A single glutamate, projecting from a helix of a hemerythrin-like domain-containing protein from Gammaproteobacteria, lay where two heavy-chain loops of an antibody Fv met this target. Around it stretched a largely helical surface rich in acidic side chains. All structures and outcomes here were computed, with each verdict resting on a predicted interface and none on an assay.

Target: MMLLINPDDPRYRLDVKSMDETHLEFIELVNKLGSAHRDEFRILFEDLVEHTKAHFNAENELMHESGFPAIREHMGEHERILGDLNRMEMRVSLGNTLIPRAYVKDSLPGWLELHAQTMDSALTAHLKSRIQHTIQIDT

Starting Fv: VH: QVQLVQSGAEVKKPGASVKVSCKASGYTFTDFPIHWVRQAPGQGLEWMGRINGKDGDTKYAPRLQDRVTMTRDTSTSTVYMELSSLRSEDTAVYYCARNFGLPDSYWGQGTTVTVSS VL: DVVMTQSPLSLPVTLGQPASISCKSSQSLFTRRLMAFLNWFQQRPGQSPRRLIYEGSDRDSGVPDRFSGSGSGTDFTLKISRVEAEDVGVYYCMQSFFFPITFGQGTRLEIK

Co-folded model of the target and the binder:
């Protein structure tokens, strides 16, 4: 059985502990959903939504803490994905998993890959720069 | 270098409001949020909320969100925390702090607020 | 709110001996990442809190290497390999992954 997202792909290793570990947990949930039977899918999808809310909250606060310049753009993408997840969760709650399964299979992997390599990569570069300058006067 | 200097102690009656200031220096004020944490006598730490220096965006602990207001003045690099409808259980030392997520956290000296009849 | 429960609440220690403080999270789901958002603070008598450990195991500048953080899942530990007189105070864990930020109730370390 093929994974939807390869957890060992080095493109998901940004070398900031909080981000890398949170991304790994997201990947694990998506892969479980990709092979979930009907009885499991609803529970796992609710878990994905709850995890993503917590993940994005933690990331948003990290952007605030570090003074990340593109915070509004990054938070906007988080809100867009949460909106999609909430719409899919409503379908799942009504017993319809067809479109949610397509979303998990066909949309989430590509989104994570692009988001990690663009927006999250920019955030981690900023965090690494701030860590290097924390001992010094303002950057 | 980085310093957070808070206003002096306050004594208030129940039902009043208190406004504590925190003046930041030694860094670019607009780059970082300021958090507020309080500590009742003999008790632990309670996070109250934070305010972003740049745009004034706030996030408050749900227990306090109806009574707390945080503001900032970028021209003086100062953050304010106002707590309304004071009760005796609001008696505490109130701290401002920077950097809960990155190396080298900084804390103000604390402001004692006493609420008594 | 996620409750962080510390034990022991009072910890008398002989100078030069090790000390260990436990912190447990009430949230049992999605906790493999909580370590990366776990912090430890020290509050010496009459002083403001001072952070010792961030991201579960990383020391802030100027924190002696006798302090170490570890843990996984819902269980976290702060260790002091050799307690010194200056270590007297109250120690708090804090999590910042789940909203809102919450602290443990504190552990008072005293020299006996």
């Amino acid at each position: 059985m093929m994974l939807l997202i390869n957890p060992d792909d080095p493109r998901y290793r940004l070398d900031v502990k909080s981000m890398d570990e949170t991304h790994l947990e997201f990947i694990e949930l998506v892969n479980k959903l990709g092979s979930a039977h009907r009885d499991e899918f609803r529970i796992l999808f609710e878990d994905l939504v709850e995890h993503t809310k917590a993940h994005f909250n933690a990331e948003n606060e990290l952007m605030h803490e570090s003074g990340f310049p593109a915070i509004r753009e990054h938070m906007g993408e988080h809100e867009r994905i949460l909106g999609d997840l909430n719409r899919m969760e409503m379908r799942v709650s009504l017993g319809n998993t067809l479109i949610p399964r397509a979303y998990v299979k066909d949309s989430l992997p590509g989104w994570l890959e692009l988001h990690a390599q663009t927006m999250d990569s920019a955030l981690t570069a900023h965090l690494k720069s701030r860590i290097q300058h924390t001992i010094q006067i303002d950057t | 270098q980085v310093q957070l200097v808070q206003s002096g102690a306050e004594v208030k009656k129940p039902g009043a409001s208190v406004k504590v200031s925190c003046k930041a220096s030694g860094y670019t004020f607009t780059d970082f949020p300021i958090h507020w944490v309080r500590q009742a006598p003999g008790q632990g730490l309670e996070w109250m909320g934070r305010i972003n220096g740049k745009d004034g965006d706030t996030k408050y602990a749900p227990r306090l969100q109806d009574r707390v207001t945080m503001t900032r003045d970028t021209s003086t690099s100062t953050v304010y925390m106002e707590l309304s409808s004071l009760r005796s259980e609001d008696t505490a030392v109130y701290y401002c702090a920077r950097n809960f997520g990155l190396p080298d956290s900084y804390w103000g000296q604390g402001t004692t607020v006493t609420v008594s009849s | 709110d996620v409750v962080m429960t510390q034990s022991p609440l009072s910890l008398p220690v002989t100078l030069g001996q090790p000390a260990s403080i436990s912190c447990k999270s009430s949230q049992s789901l999605f906790t493999r990442r909580l370590m990366a958002f776990l912090n430890w603070f020290q509050q010496r008598p009459g002083q403001s809190p001072r952070r010792l450990i961030y991201e579960g195991s990383d020391r802030d500048s100027g924190v002696p290497d006798r302090f170490s953080g570890s843990g996984s899942g819902t269980d976290f530990t702060l260790k002091i390999s050799r307690v010194e007189a200056e270590d007297v105070g109250v120690y708090y864990c804090m999590q910042s992954f789940f909203f809102p930020i919450t602290f443990g109730q504190g552990t008072r370390l005293e020299i006996k």

Numbering is sequential along each chain and follows no antibody scheme. Binder residues carry VH or VL, and those without a prefix, such as that glutamate, E65, belong to the target. Each variant was built on the baseline, meaning the best design so far, and compared with it.

## Variant 1: VH R50N and VH D57Y

With VH R50N and VH D57Y in CDR-H2, the binder was predicted to rank far below the baseline. VH R50 had formed a salt bridge with E61 and a hydrogen bond to H64, and both original residues had rested against H64. The variant could not be placed reliably, so its contacts were unknown. Losing the arginine was a plausible cause, though it was not tested alone.

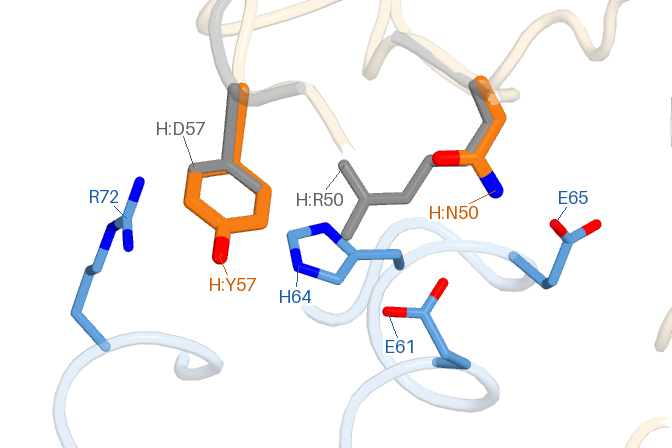
VH R50N and VH D57Y laid onto the earlier pose near E61, H64, E65 and R72, with old side chains gray, new ones orange and target residues blue. Here and below, any dashes link polar atoms that lie close in one sampled model; only those that persist from model to model count as bonds in the text.

## Variant 2: VH G101L

The sequence containing VH G101L bound the target far more tightly in the prediction and became the baseline. The CDR-H3 glycine had only grazed L62 and E65. Leucine packed against E61 and E65, and both its backbone and that of VH N99 gained hydrogen bonds to E65. It probably covered the glutamates' nonpolar stems and steadied the loop, outweighing a lost salt bridge between VL R32 and E28.

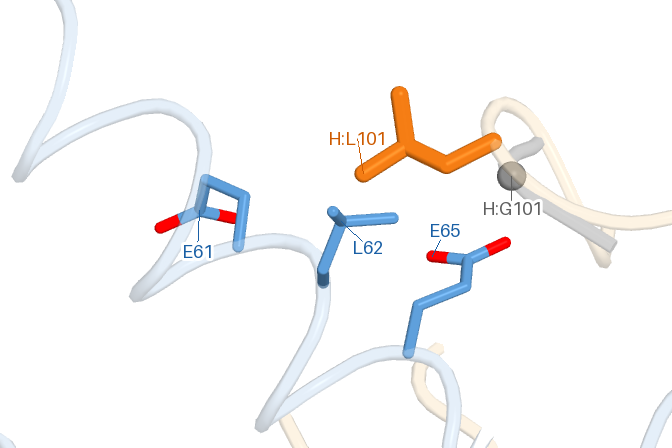
VH G101L beside E61, L62 and E65.

## Variant 3: VL D58L

VL D58L appeared to leave predicted affinity lower. The CDR-L2 aspartate had paired with K17, whereas leucine found no lasting contact, and VL S57 also lost its hydrogen bond to K17. This basic spot on an acidic surface seemed to need a polar, oppositely charged partner.

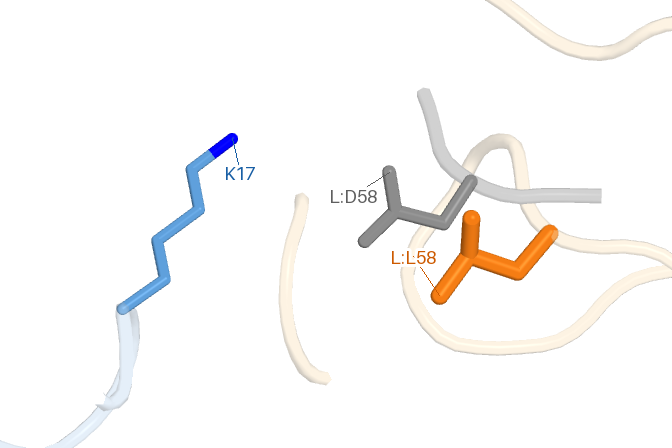
VL D58L beside K17.

## Variant 4: VH K59R and VL F97T

With VH K59R and VL F97T, the modelled binder ranked far below the baseline. Arginine preserved the lysine's salt bridge to E61 but not its hydrogen bond to N57. In CDR-L3, VL F97 had lain against T22, A54, H55 and A58, while threonine offered just a backbone hydrogen bond to N57. Uncovering that partly nonpolar patch probably hurt, although either substitution could have contributed.

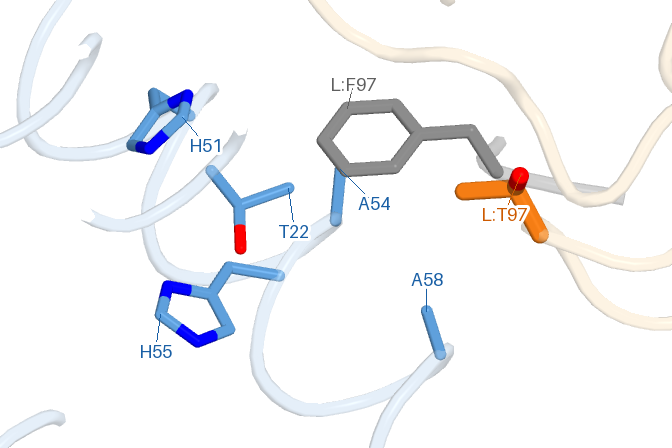
VL F97T with T22, H51, A54, H55 and A58.

## Variant 5: VH D31E

The sequence containing VH D31E was predicted to bind with about the same tightness. A backbone hydrogen bond from this CDR-H1 position to R130 gave way to glancing contacts with E65, S66, G67 and R130, suggesting that the bond had mattered little. The baseline stayed.

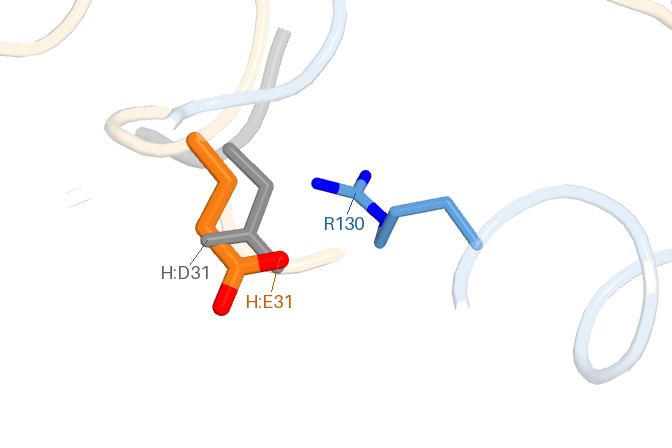
VH D31E beside R130.

## Variant 6: VH L102D and VH P103T

Together, VH L102D and VH P103T left computed affinity far lower. Aspartate exchanged the leucine's packing against E65 and S66 for a salt bridge with R130, while threonine kept the proline's contact with I131. VH N99 and VH L101 both lost their backbone hydrogen bonds to E65. The new charge pair apparently could not make up for a disturbed CDR-H3.

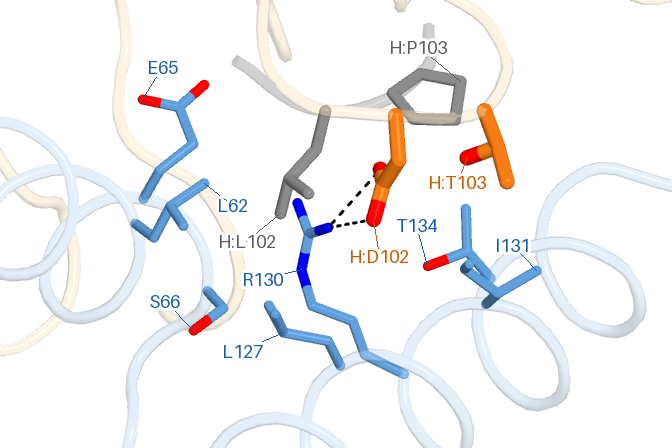
VH L102D and VH P103T among L62, E65, S66, L127, R130, I131 and T134.

## Variant 7: VH N99I

With VH N99I alone, the predicted ranking fell far below the baseline. The original backbone hydrogen bond to E65 disappeared, and isoleucine made no stable contact. VH F100 traded its own backbone bond to E65 for packing, VH L101 left E61, and VH F32 left R130. Such widespread changes suggested that the branched, nonpolar side chain had altered the loop's shape.

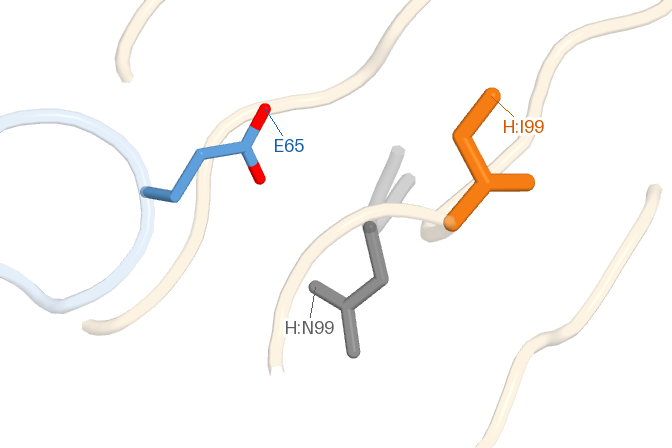
VH N99I beside E65.

## Variant 8: VH F32H and VH D57E

The sequence containing VH F32H and VH D57E was expected to bind more loosely. Histidine hydrogen-bonded to the backbone of E65, replacing the phenylalanine's packing against R130. Either acid at VH position 57 merely brushed H64. Elsewhere, packing of VH R50 against H64 and VL F37 against T22 was lost, while CDR-L1 gained contacts. These mixed changes pointed to no single cause.

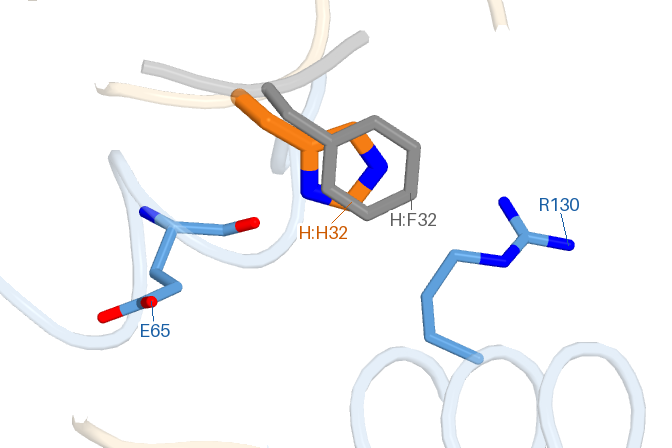
VH F32H with E65 and R130.

## Variant 9: VH P33D and VL Q27Y

VH P33D and VL Q27Y seemed to leave predicted affinity where it was, and neither was kept. Proline had packed against H64 and E65. Aspartate still touched E65 and hydrogen-bonded to its backbone, but brought negative charge close to E61 and E65. Tyrosine lost the glutamine's hydrogen bond to E50. Gains elsewhere, including a restored salt bridge from VL R32 to E28, may have offset these costs.

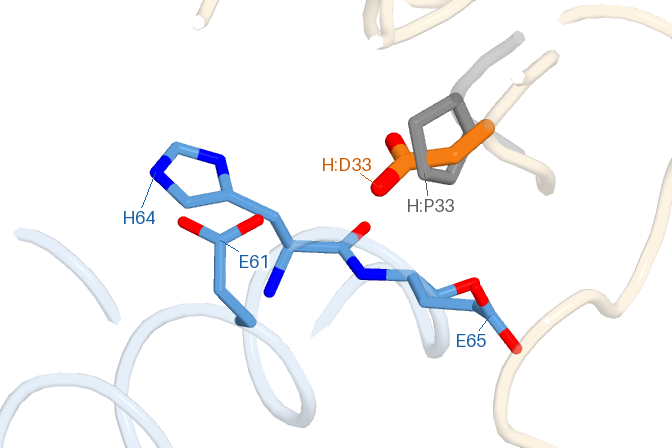
VH P33D with E61, H64 and E65.

## Variant 10: VL T31Y

With VL T31Y, the binder was predicted to rank alongside the baseline, which was retained. Threonine had skimmed E25, and tyrosine only skimmed E25 and K32. The larger ring apparently found little to cover at this CDR-L1 position.

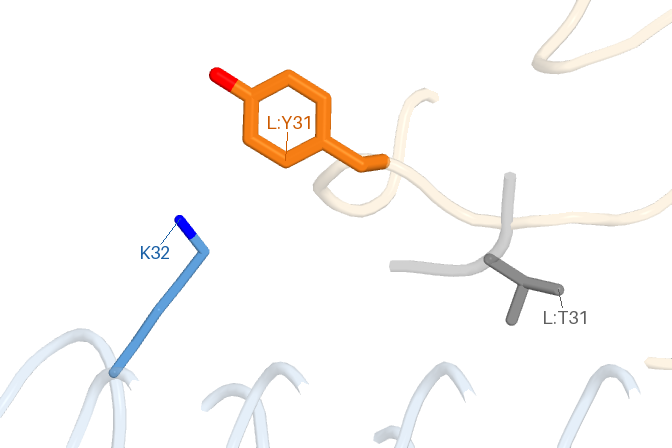
VL T31Y near K32, with the old binder laid onto the new pose.

## Variant 11: VH N99I and VL F99Y

The sequence containing VH N99I and VL F99Y bound far more loosely in the model. Beforehand, the VH N99 backbone had bonded to E65, and VL F99 had scarcely reached N57. No dependable structure emerged for comparison. Since VH N99I had already been very costly alone, the result said little about the tyrosine except that it provided no rescue.

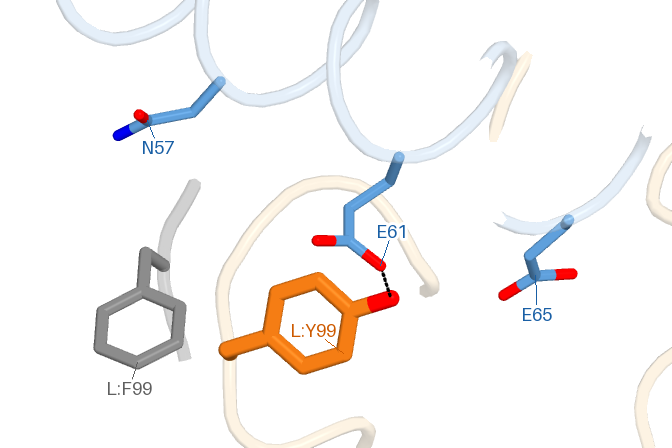
VL F99Y with N57, E61 and E65.

## Variant 12: VL L29R and VL T31K

VL L29R and VL T31K left predicted affinity higher, and both entered the baseline. Leucine had lacked a consistent partner, but arginine formed salt bridges with E46 and D47. Lysine made no persistent contact where threonine had grazed E25. The salt bridges offered the most visible explanation, although lysine could also have helped through longer-range attraction to the acidic surface.

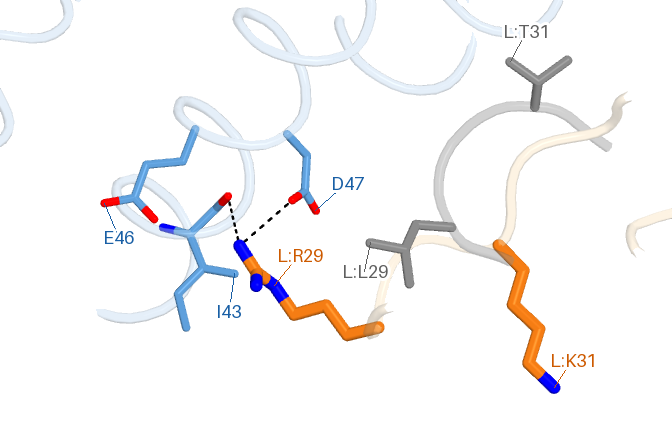
VL L29R and VL T31K near I43, E46 and D47, with the old binder laid onto the new pose.

## Variant 13: VL R33S

With VL R33S, the modelled binder ranked above the baseline and replaced it. Arginine had packed against E25 and formed salt bridges with E25 and E28. Serine kept the backbone hydrogen bond to E25 and added side-chain hydrogen bonds to E25 and H51. Nearby, VL R29 gained a salt bridge with E50, VL K31 a backbone bond to E25, and VL R32 packing against E21. The smaller residue may have let CDR-L1 settle better as a whole, despite the lost salt bridges and some lost contacts in other loops.

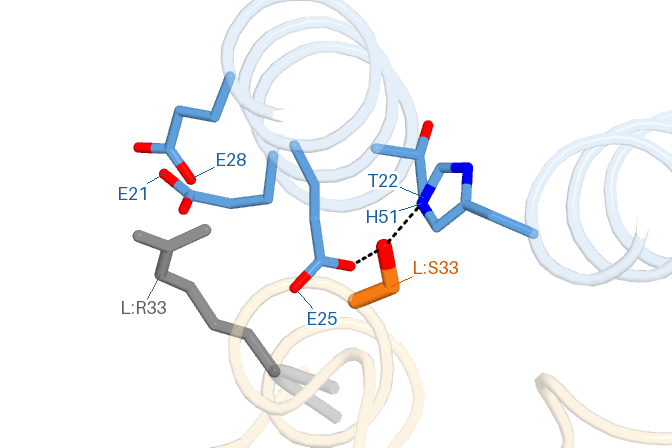
VL R33S among E21, T22, E25, E28 and H51.

## Variant 14: VH H35E and VL F97T

The sequence containing VH H35E and VL F97T was predicted to bind more loosely. Histidine had hydrogen-bonded to E65, whereas glutamate set a like charge beside it. Threonine barely reached A54, where phenylalanine had covered T22, H51, A54 and H55. Repulsion and lost packing were both reasonable explanations, but could not be separated.

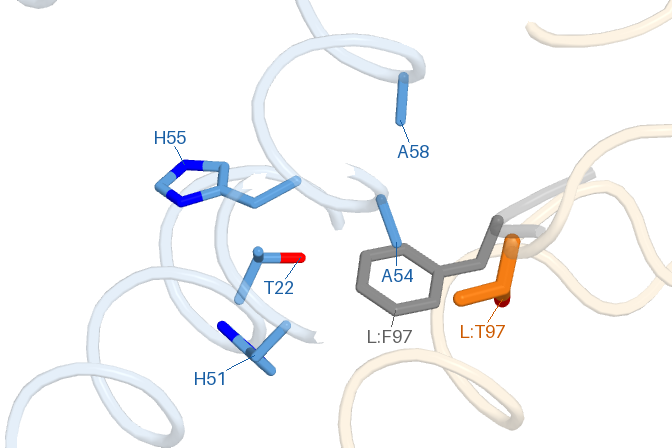
VL F97T with T22, H51, A54, H55 and A58.

## Variant 15: VH F32H and VH D104E

VH F32H and VH D104E left computed affinity about where it was and were not adopted. Histidine again exchanged packing against R130 for a hydrogen bond to the E65 backbone. Glutamate kept the aspartate's contact with T134 without its close approach to D138. Either both substitutions were nearly neutral here, or reduced repulsion balanced the lost packing.

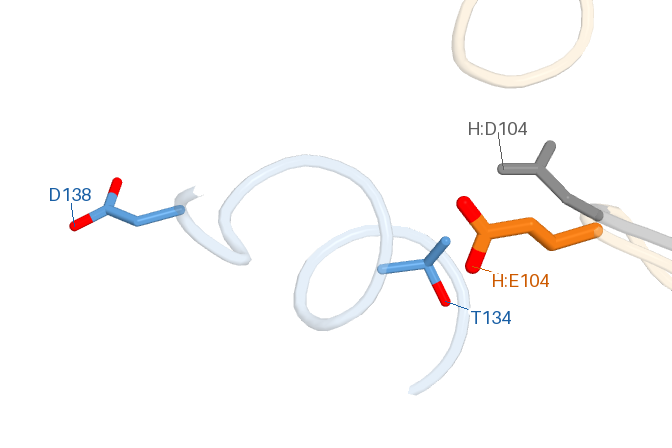
VH D104E with T134 and D138.

## The final design

Variant 13 was the best overall, carrying VH G101L, VL L29R, VL T31K and VL R33S. It was predicted to bind far better than the start, with a confidently modelled interface.

Final Fv: VH: QVQLVQSGAEVKKPGASVKVSCKASGYTFTDFPIHWVRQAPGQGLEWMGRINGKDGDTKYAPRLQDRVTMTRDTSTSTVYMELSSLRSEDTAVYYCARNFLLPDSYWGQGTTVTVSS VL: DVVMTQSPLSLPVTLGQPASISCKSSQSRFKRSLMAFLNWFQQRPGQSPRRLIYEGSDRDSGVPDRFSGSGSGTDFTLKISRVEAEDVGVYYCMQSFFFPITFGQGTRLEIK

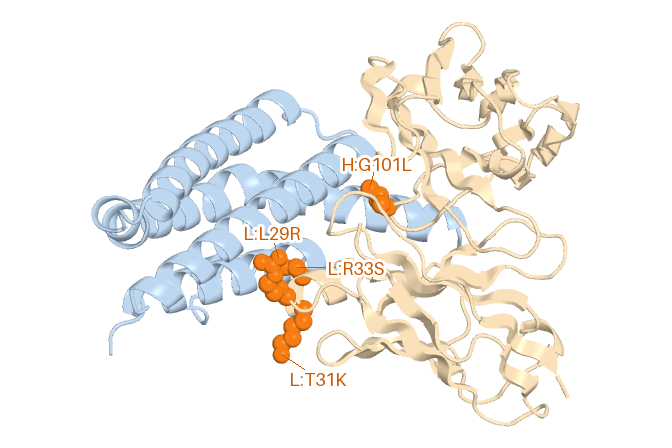
The final complex, with the target pale blue, the binder pale orange and side chains that differ from the start as orange spheres.

The predictions favored a CDR-H3 that presented its backbone to E65, with asparagine at VH 99 and leucine at VH 101, followed by nonpolar VH L102 and VH P103. In the best design, VH H35 also bonded to E65, while basic VH R50 and VH K59 paired with E61. On the light chain, the predictions favored an acid at VL 58 for K17, small polar serine at VL 33, and added positive charge in CDR-L1, where VL R29 faced D47 and E50. Aromatic packing by VL F97 around A54 and H55 also appeared preferable, though that evidence came only from paired substitutions.

The changes to avoid, by these predictions, were those that disturbed CDR-H3, removed the acidic partner of K17, or stripped away broad packing. Extra acid near E65 was risky, although tolerated at VH 33 in one pair, and a salt bridge was not worth having when it seemed to compromise the fit of its loop.